User: A glutamine sits in a loop amid the helices of this site on a MazG-like family protein from Clostridia. What does the site want from a minibinder?

Target: MKKENFKIMSDIKTIEGLKADLLCVIGDFFKVLTKGTNAAQDAILNCISSAIILLYILGGRLGYSHVEIDETMKKKLKLGIVEQDDIEKDGKDLTKLYRHLKDRI

Starting binder: MTKAERQAKIRRVRREALEALAEYAREVEKEMGPGSESIERGWENMKEALKELDEAAEAGDAEKAEKIIDYLEDYTEVLRS

In silico complex, binder last:
């Protein structure tokens, strides 16, 4: 369904570039993490932030607004909280993210 | 907190969490139809959490009981938000 409605079909090269950038950021992130306690905290945070930014931009180029992405994330988080996933039991990771998204200005 | 006060809090927390899950389950069924596996697993795991709460309270393990209470209070808030 949404595949047939991709408004970005005329901008395929841009999408391919964003895909490549995302892979590079993920690779850099894993590389930084191999340094253990020697990893610069700014480098870790920069990689995480870059990956999140790229996913929102890529979603937008595929036809999904930031609002649609956020609402879908909140729905998935609620279902995970309902299931009491191990991540949630061990530190309320899903609840914390849900509250962050809900309180977004 | 006295034992009687803790038991009253447990009854309130239990009722609120069960009501919140039931309310949310109805919303999920309205949107996705009956038989959601996530909701079924949610009910199963809620039963286990409430059992653990009861066991902690019976054993006098106040720290564990309060930890489960906090968890269920956050659970309730999120499902109703």
């Amino acid at each position: 369904m949404k595949k047939e409605n991709f408004k970005i079909m005329s901008d395929i090269k841009t999408i391919e570039g964003l895909k490549a950038d995302l892979l590079c950021v993920i690779g850099d992130f894993f590389k930084v993490l191999t340094k253990g306690t020697n990893a610069a905290q700014d480098a870790i945070l920069n990689c995480i932030s870059s990956a999140i930014i790229l996913l929102y931009i890529l979603g937008g180029r595929l036809g999904y607004s930031h609002v649609e992405i956020d609402e879908t994330m909140k729905k998935k988080l609620k279902l995970g909280i309902v299931e009491q996933d191990d991540i949630e039991k061990d530190g309320k990771d899903l609840t914390k993210l849900y509250r962050h998204l809900k309180d977004r200005i | 907190m006295t034992k009687a006060e803790r038991q009253a809090k447990i009854r309130r927390v239990r009722r609120e969490a069960l009501e919140a899950l039931a309310e949310y389950a109805r919303e999920v069924e309205k949107e996705m139809g009956p038989g959601s596996e996530s909701i079924e697993r949610g009910w199963e795991n809620m039963k286990e959490a409430l059992k653990e709460l009861d066991e902690a309270a019976e054993a006098g393990d106040a720290e564990k009981a309060e930890k489960i209470i906090d968890y269920l209070e956050d659970y309730t808030e999120v499902l109703r938000s």

Expert: Substitutions in the binder offer clues, with each variant compared against the parent, the best design so far. All structures and outcomes here are computed, not measured.

User: Would a variant with p.Asn45Met and p.Val78Ala lose grip on the target?

Expert: No, its predicted grip stays about the same. Met45 loses a hydrogen bond to the target's Glu83 backbone, and Ala78 keeps target Tyr98 but no longer reaches Ile81. A new backbone hydrogen bond from binder Leu79 to target Lys78 may compensate. The parent stays.

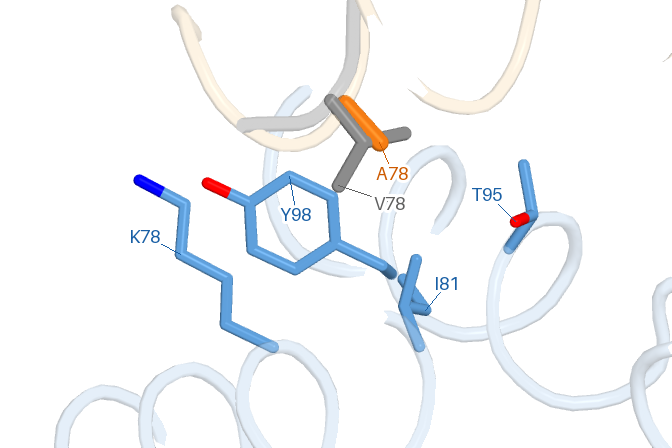
Here p.Val78Ala is shown with the old side chain gray, the new one orange, and target residues, including Ile81 and Tyr98, blue. Dashes in these pictures mark polar contacts in a single prediction; the discussion ignores those that don't recur across predictions.

User: Do p.Ser38Ile and p.Asp74Trp leave binding better or worse?

Expert: Worse, as modelled, with no reliable pose. The parent's Ser38 hydrogen-bonds to target Glu83, and its Asp74 forms salt bridges with target Lys92 and Arg99. Hydrophobic replacements probably forfeit those links.

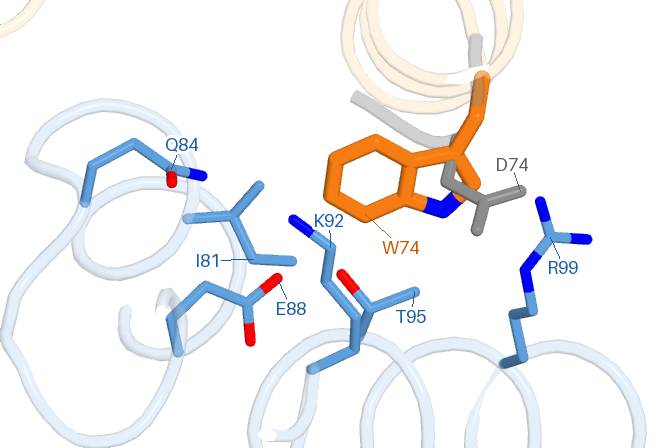
The p.Asp74Trp substitution appears beside target Lys92, Thr95 and Arg99.

User: Hypothetically, would p.Arg41Gln with p.Val78Phe make a worse binder or a better one?

Expert: Worse, by prediction. Binder Arg41 only grazes target Glu83, while Val78 nestles against the target's Ile81 and Tyr98. Phenylalanine may be too bulky there, though the variant's placement is uncertain.

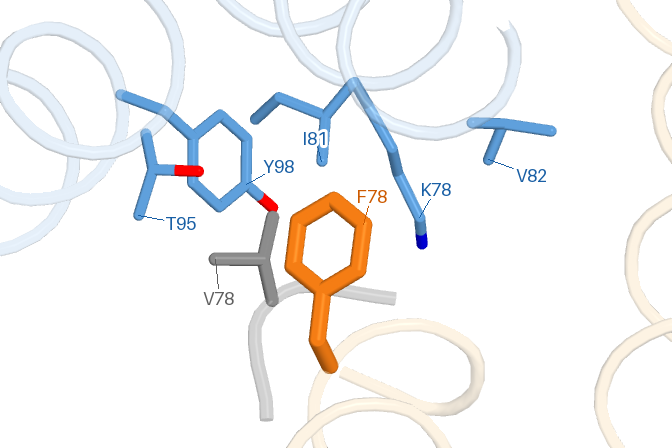
Target Ile81, Thr95 and Tyr98 surround p.Val78Phe.

User: Could p.Glu31Lys and p.Leu79Arg cost some grip?

Expert: Yes, the predicted grip loosens greatly, and no dependable pose emerges. Lys31 would face target Lys75 with a like charge instead of a salt bridge, and Arg79 would put charge where leucine covers target Val82. Either could hurt.

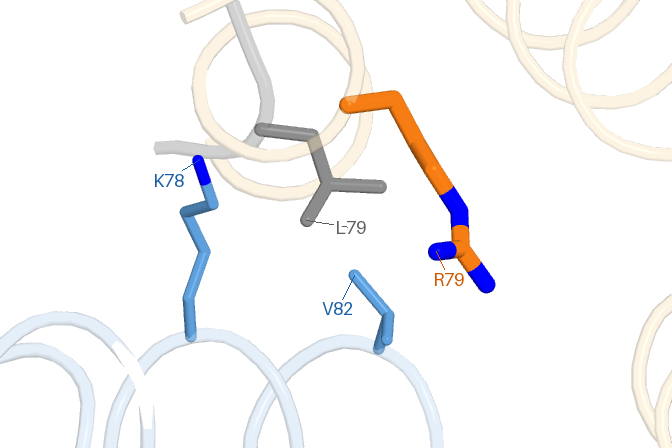
Target Lys78 and Val82 are drawn with p.Leu79Arg.

User: Up, down or flat: how do p.Glu77Phe and p.Ser81Asp affect binding?

Expert: Flat, in the prediction, so neither is kept. Phe77 trades a salt bridge with target Arg99 for packing against Arg99 and Lys102, while Asp81 gains a salt bridge to that lysine. The changes may offset each other.

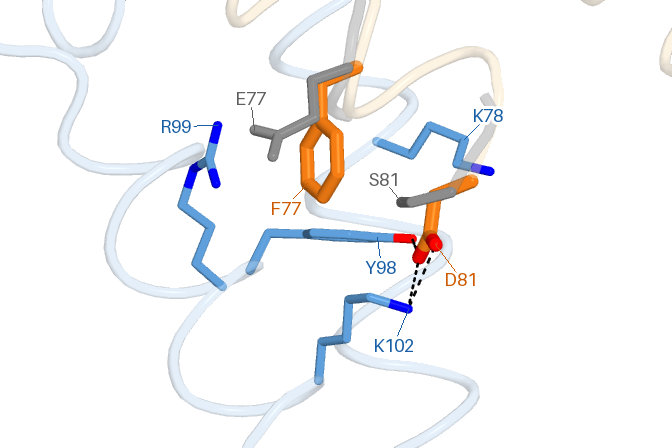
Both p.Glu77Phe and p.Ser81Asp appear with target Tyr98, Arg99 and Lys102.

User: Would the binder lose grip with p.Tyr24Leu and p.Gly42Tyr?

Expert: Yes, its modelled grip loosens sharply. Binder Tyr24 spans target Lys78, Leu79 and Val82, a surface leucine may cover poorly. Tyrosine in place of tiny Gly42 could also crowd target Val82 and Glu83, but there is no trustworthy pose to check.

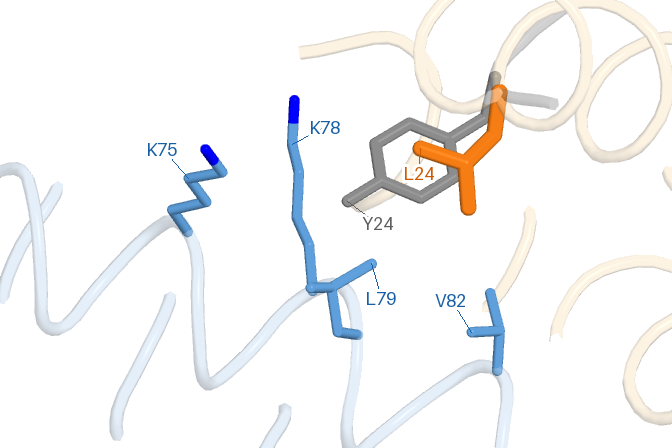
The view shows p.Tyr24Leu with target Lys78, Leu79 and Val82.

User: Tell me whether p.Leu21Ile with p.Met46Ser binds better or worse than the parent.

Expert: Better, as computed, and this variant becomes the parent. Ile21 still rests on target Val82. Ser46 hydrogen-bonds to Gln84, the target's loop glutamine, which methionine hardly reaches. Binder Tyr24 also gains a hydrogen bond to the backbone of target Leu79, which binder Val28 and Met32 now touch. Either substitution could contribute.

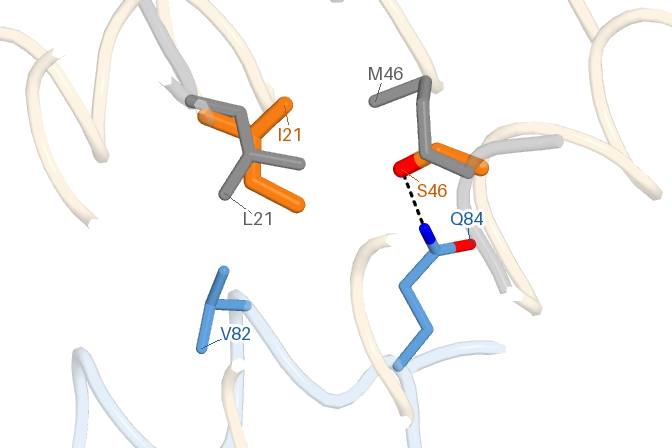
Target Val82 and Gln84 accompany p.Leu21Ile and p.Met46Ser.

User: Would p.Tyr24Gln and p.Tyr71Thr make binding worse or better?

Expert: Far worse, the prediction says, with no settled pose. Two broad rings go: binder Tyr24, and Tyr71, which hydrogen-bonds to target Gln84 and lies against Lys89 and Lys92. Smaller polar side chains probably cannot replace that packing.

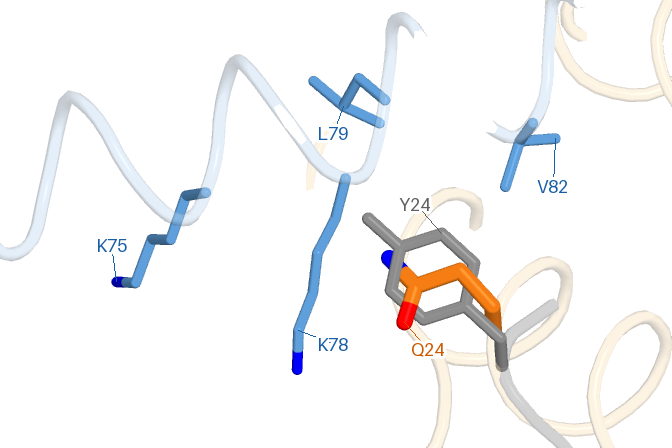
Here p.Tyr24Gln appears with target Lys78, Leu79 and Val82.

User: Could p.Val28Ile and p.Ser81Asp weaken the grip?

Expert: No, the expected grip is much as before, and the parent stays. Ile28 touches target Leu79 just as valine does. Asp81 again pairs with target Lys102 without evident benefit, perhaps because water competes for charges at the chain's end.

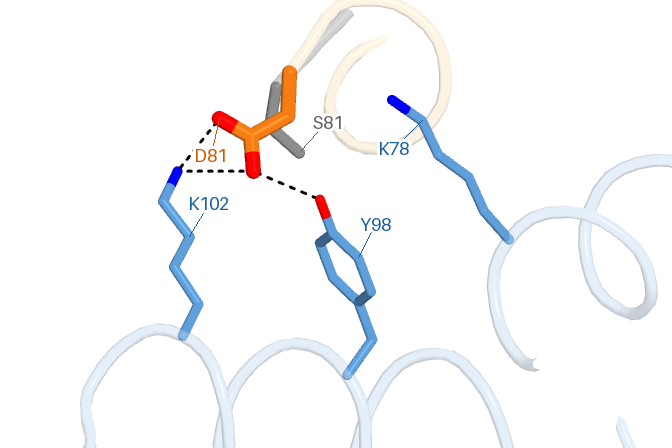
Target Lys78, Tyr98 and Lys102 frame p.Ser81Asp.

User: Does binding go up, down or stay flat with p.Met32Ile and p.Asn45Tyr?

Expert: Down steeply, as predicted, with the pose unresolved. Branched Ile32 may miss methionine's contact with target Leu79, while bulky Tyr45 may not fit where asparagine meets target Glu83 and Gln84.

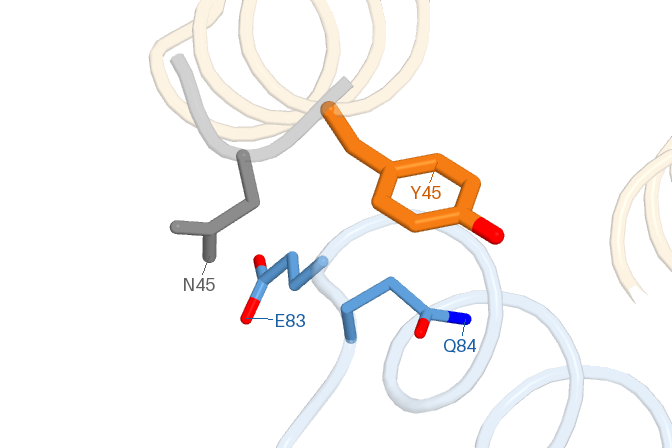
The p.Asn45Tyr substitution is drawn with target Glu83 and Gln84.

User: If p.Asp74Glu and p.Glu77Gln were made, would the binder lose grip?

Expert: Yes, its computed grip loosens greatly. Glu74 lengthens the acid serving target Lys92 and Arg99, and Gln77 removes another charge paired with Arg99. With no reliable pose, these modest changes do not explain so large a drop.

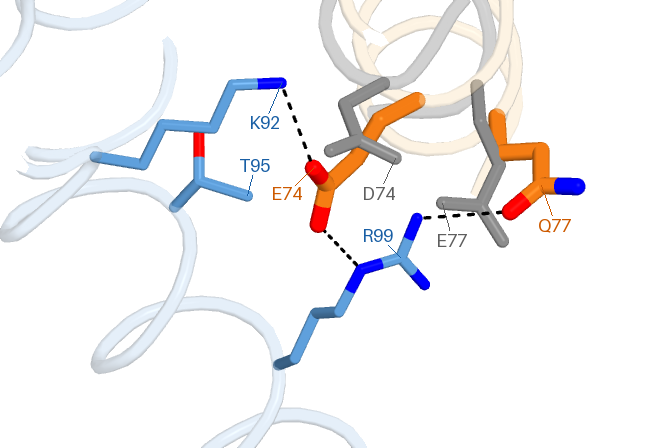
Both p.Asp74Glu and p.Glu77Gln appear near target Lys92, Thr95 and Arg99.

User: Is binding better or worse with p.Tyr24Glu and p.Val78Trp?

Expert: Much worse, by prediction, and the placement is uncertain. Glu24 puts charge where a ring covers target Leu79 and Val82. Trp78 probably overfills valine's space beside target Ile81 and Tyr98.

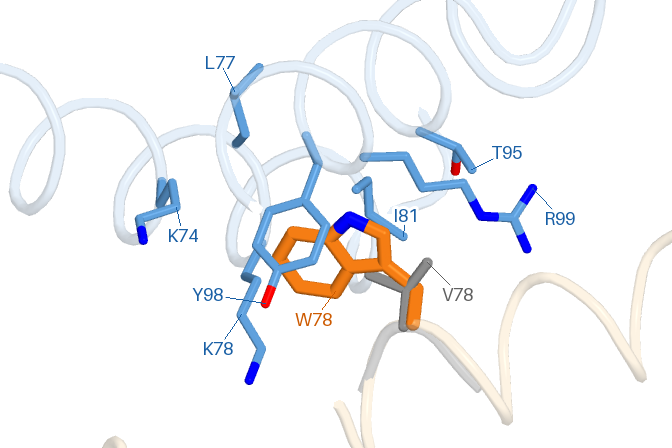
Laid onto the parent's pose, p.Val78Trp appears with target Ile81, Thr95 and Tyr98.

User: Would p.Glu29Asp with p.Tyr75Met make this binder worse or better?

Expert: Better, as modelled, and both carry forward. Binder position 29 has no lasting target contact either way. Met75 keeps target Ile81 and Gln84 but gives up tyrosine's contacts with Val82, while the backbone of binder Gly42 gains a hydrogen bond to Gln84. Flexible methionine may let that glutamine settle closer, though its effect is not isolated.

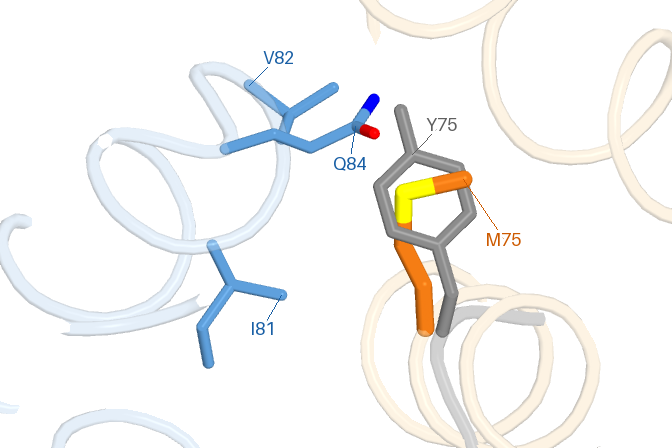
Target Ile81, Val82 and Gln84 surround p.Tyr75Met.

User: Could p.Glu31Lys and p.Ile39Glu cost the binder grip?

Expert: Yes, the predicted loss is large, with no dependable pose. Lys31 again reverses the charge facing target Lys75, and Glu39 replaces a hydrophobic contact on target Val82 with an acid that is probably costly to bury.

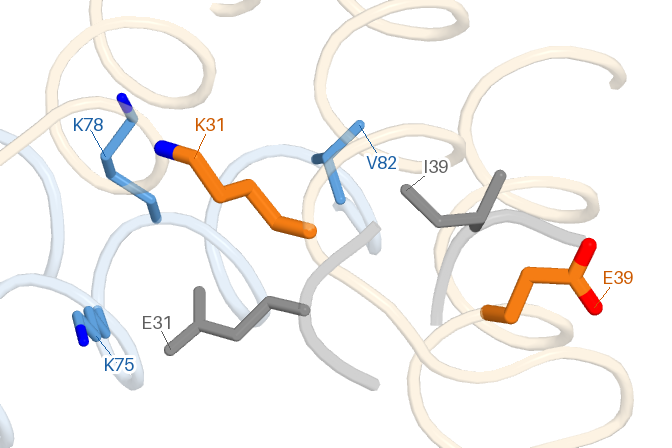
Overlaid on the parent's pose, p.Glu31Lys and p.Ile39Glu appear with target Lys75, Lys78 and Val82.

User: Up, down or flat for p.Tyr24Pro with p.Asp74Glu?

Expert: Far down, in the prediction. Pro24 keeps target Val82 but loses Lys78 and Leu79, and proline tends to disrupt helices. The bond from binder Gly42 to target Gln84 also disappears. Glu74 retains both salt bridges, so proline seems the likelier cause.

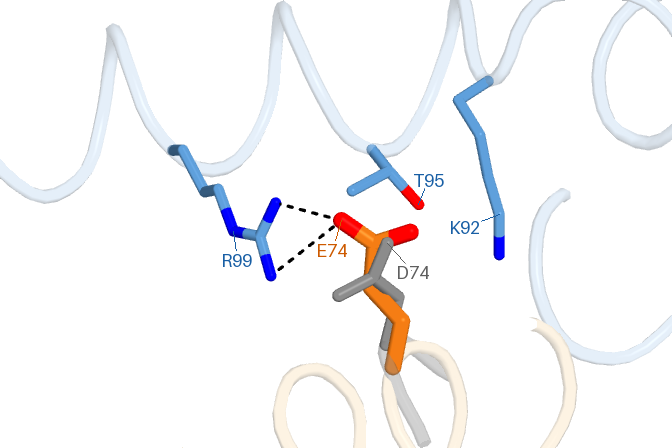
Here p.Asp74Glu is shown with target Lys92, Thr95 and Arg99.

User: Would a variant carrying p.Tyr24Phe and p.Tyr71Phe lose grip?

Expert: No, its modelled grip is about equal, and the parent stays. Both rings keep their packing while losing hydrogen bonds to the target's Leu79 backbone and Gln84, respectively. This suggests the rings matter more than the hydroxyls.

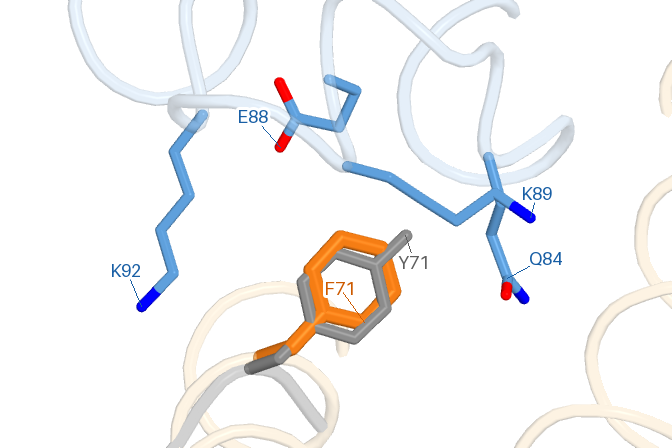
Target Gln84, Glu88, Lys89 and Lys92 frame p.Tyr71Phe.

User: Do p.Asp74Trp and p.Leu79Ile leave binding better or worse?

Expert: Far worse, as computed, without a credible pose. Trp74 cannot form salt bridges with target Lys92 and Arg99, and Ile79 may fit target Val82 less well than leucine does.

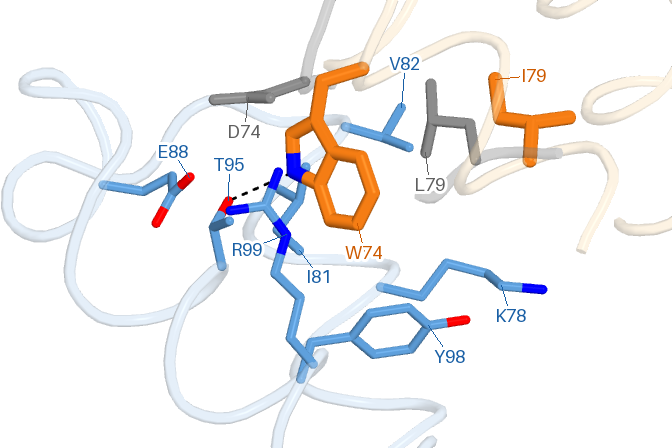
The view shows p.Asp74Trp and p.Leu79Ile with target Val82, Thr95 and Arg99.

User: Hypothetically, would p.Ala49Thr and p.Tyr71Phe make binding worse or better?

Expert: Better, by prediction, making this the parent. Where alanine just brushes target Gln84, Thr49 hydrogen-bonds to both Gln84 and Lys89. Phe71 loses its hydrogen bond and its contact with target Lys92 but keeps its other packing. Binder Lys67 now touches target Asp90, and binder Glu52 pairs with target Lys89, though near the like-charged Asp86. Threonine plausibly drives the gain, but no variant tests it alone.

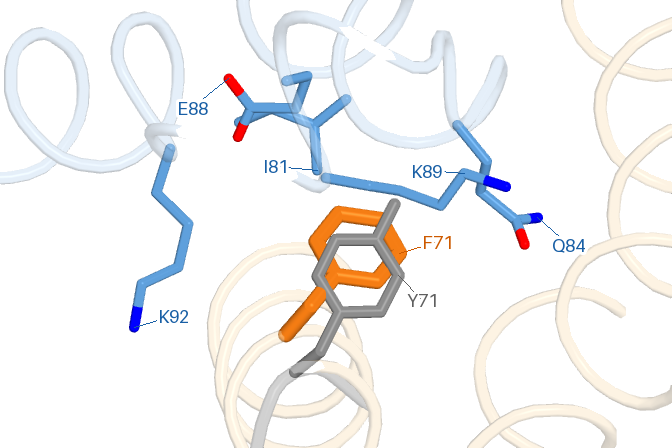
Here p.Tyr71Phe appears among target Gln84, Glu88, Lys89 and Lys92.

User: Could p.Tyr24Val and p.Gly42Asp loosen the grip?

Expert: Yes, the expected grip loosens severely, leaving the pose undetermined. Val24 is probably too short to span target Lys78, Leu79 and Val82, and Asp42 may crowd the spot where glycine's backbone meets target Gln84.

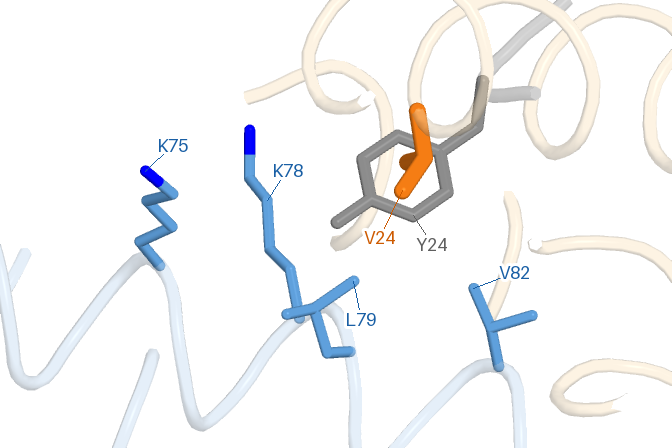
Target Lys78, Leu79 and Val82 are drawn with p.Tyr24Val.

User: Which design is best overall?

Expert: The one combining p.Leu21Ile, p.Glu29Asp, p.Met46Ser, p.Ala49Thr, p.Tyr71Phe and p.Tyr75Met. It is predicted to bind far better than the start, with a confidently modelled interface.

Final binder: MTKAERQAKIRRVRREALEAIAEYAREVDKEMGPGSESIERGWENSKETLKELDEAAEAGDAEKAEKIIDFLEDMTEVLRS

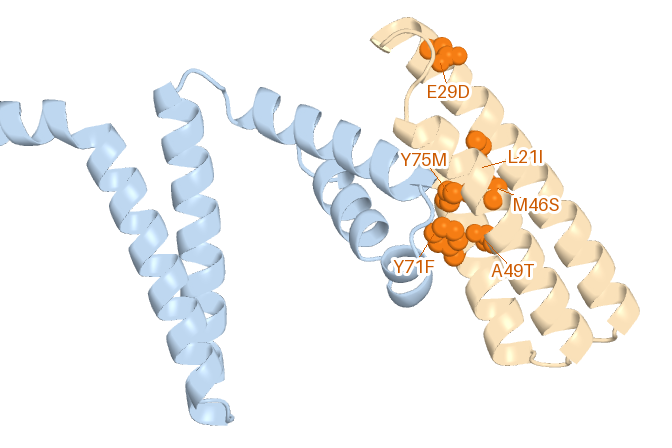
The final complex shows the target pale blue and the binder pale orange, with side chains that differ from the start as orange spheres.

User: So what does this target want from a binder?

Expert: The predictions favor small hydrogen-bonding partners around target Gln84, namely binder Ser46, Thr49 and the Gly42 backbone, with Phe71 and Met75 packed alongside. They favor an aromatic ring at binder position 24 across target Lys78, Leu79 and Val82, aliphatic side chains at binder positions 21 and 79 on that valine, and a compact one at 78 beside target Tyr98. Acids complement the target's bases: binder Glu31 meets Lys75, Asp74 meets Lys92 and Arg99, and Glu77 shares Arg99.

They disfavor losing the ring at binder position 24, adding bulk at 42, 74 or 78, reversing the charge at 31, and placing charges against target Val82. Because the substitutions come in pairs, each of these preferences remains an inference.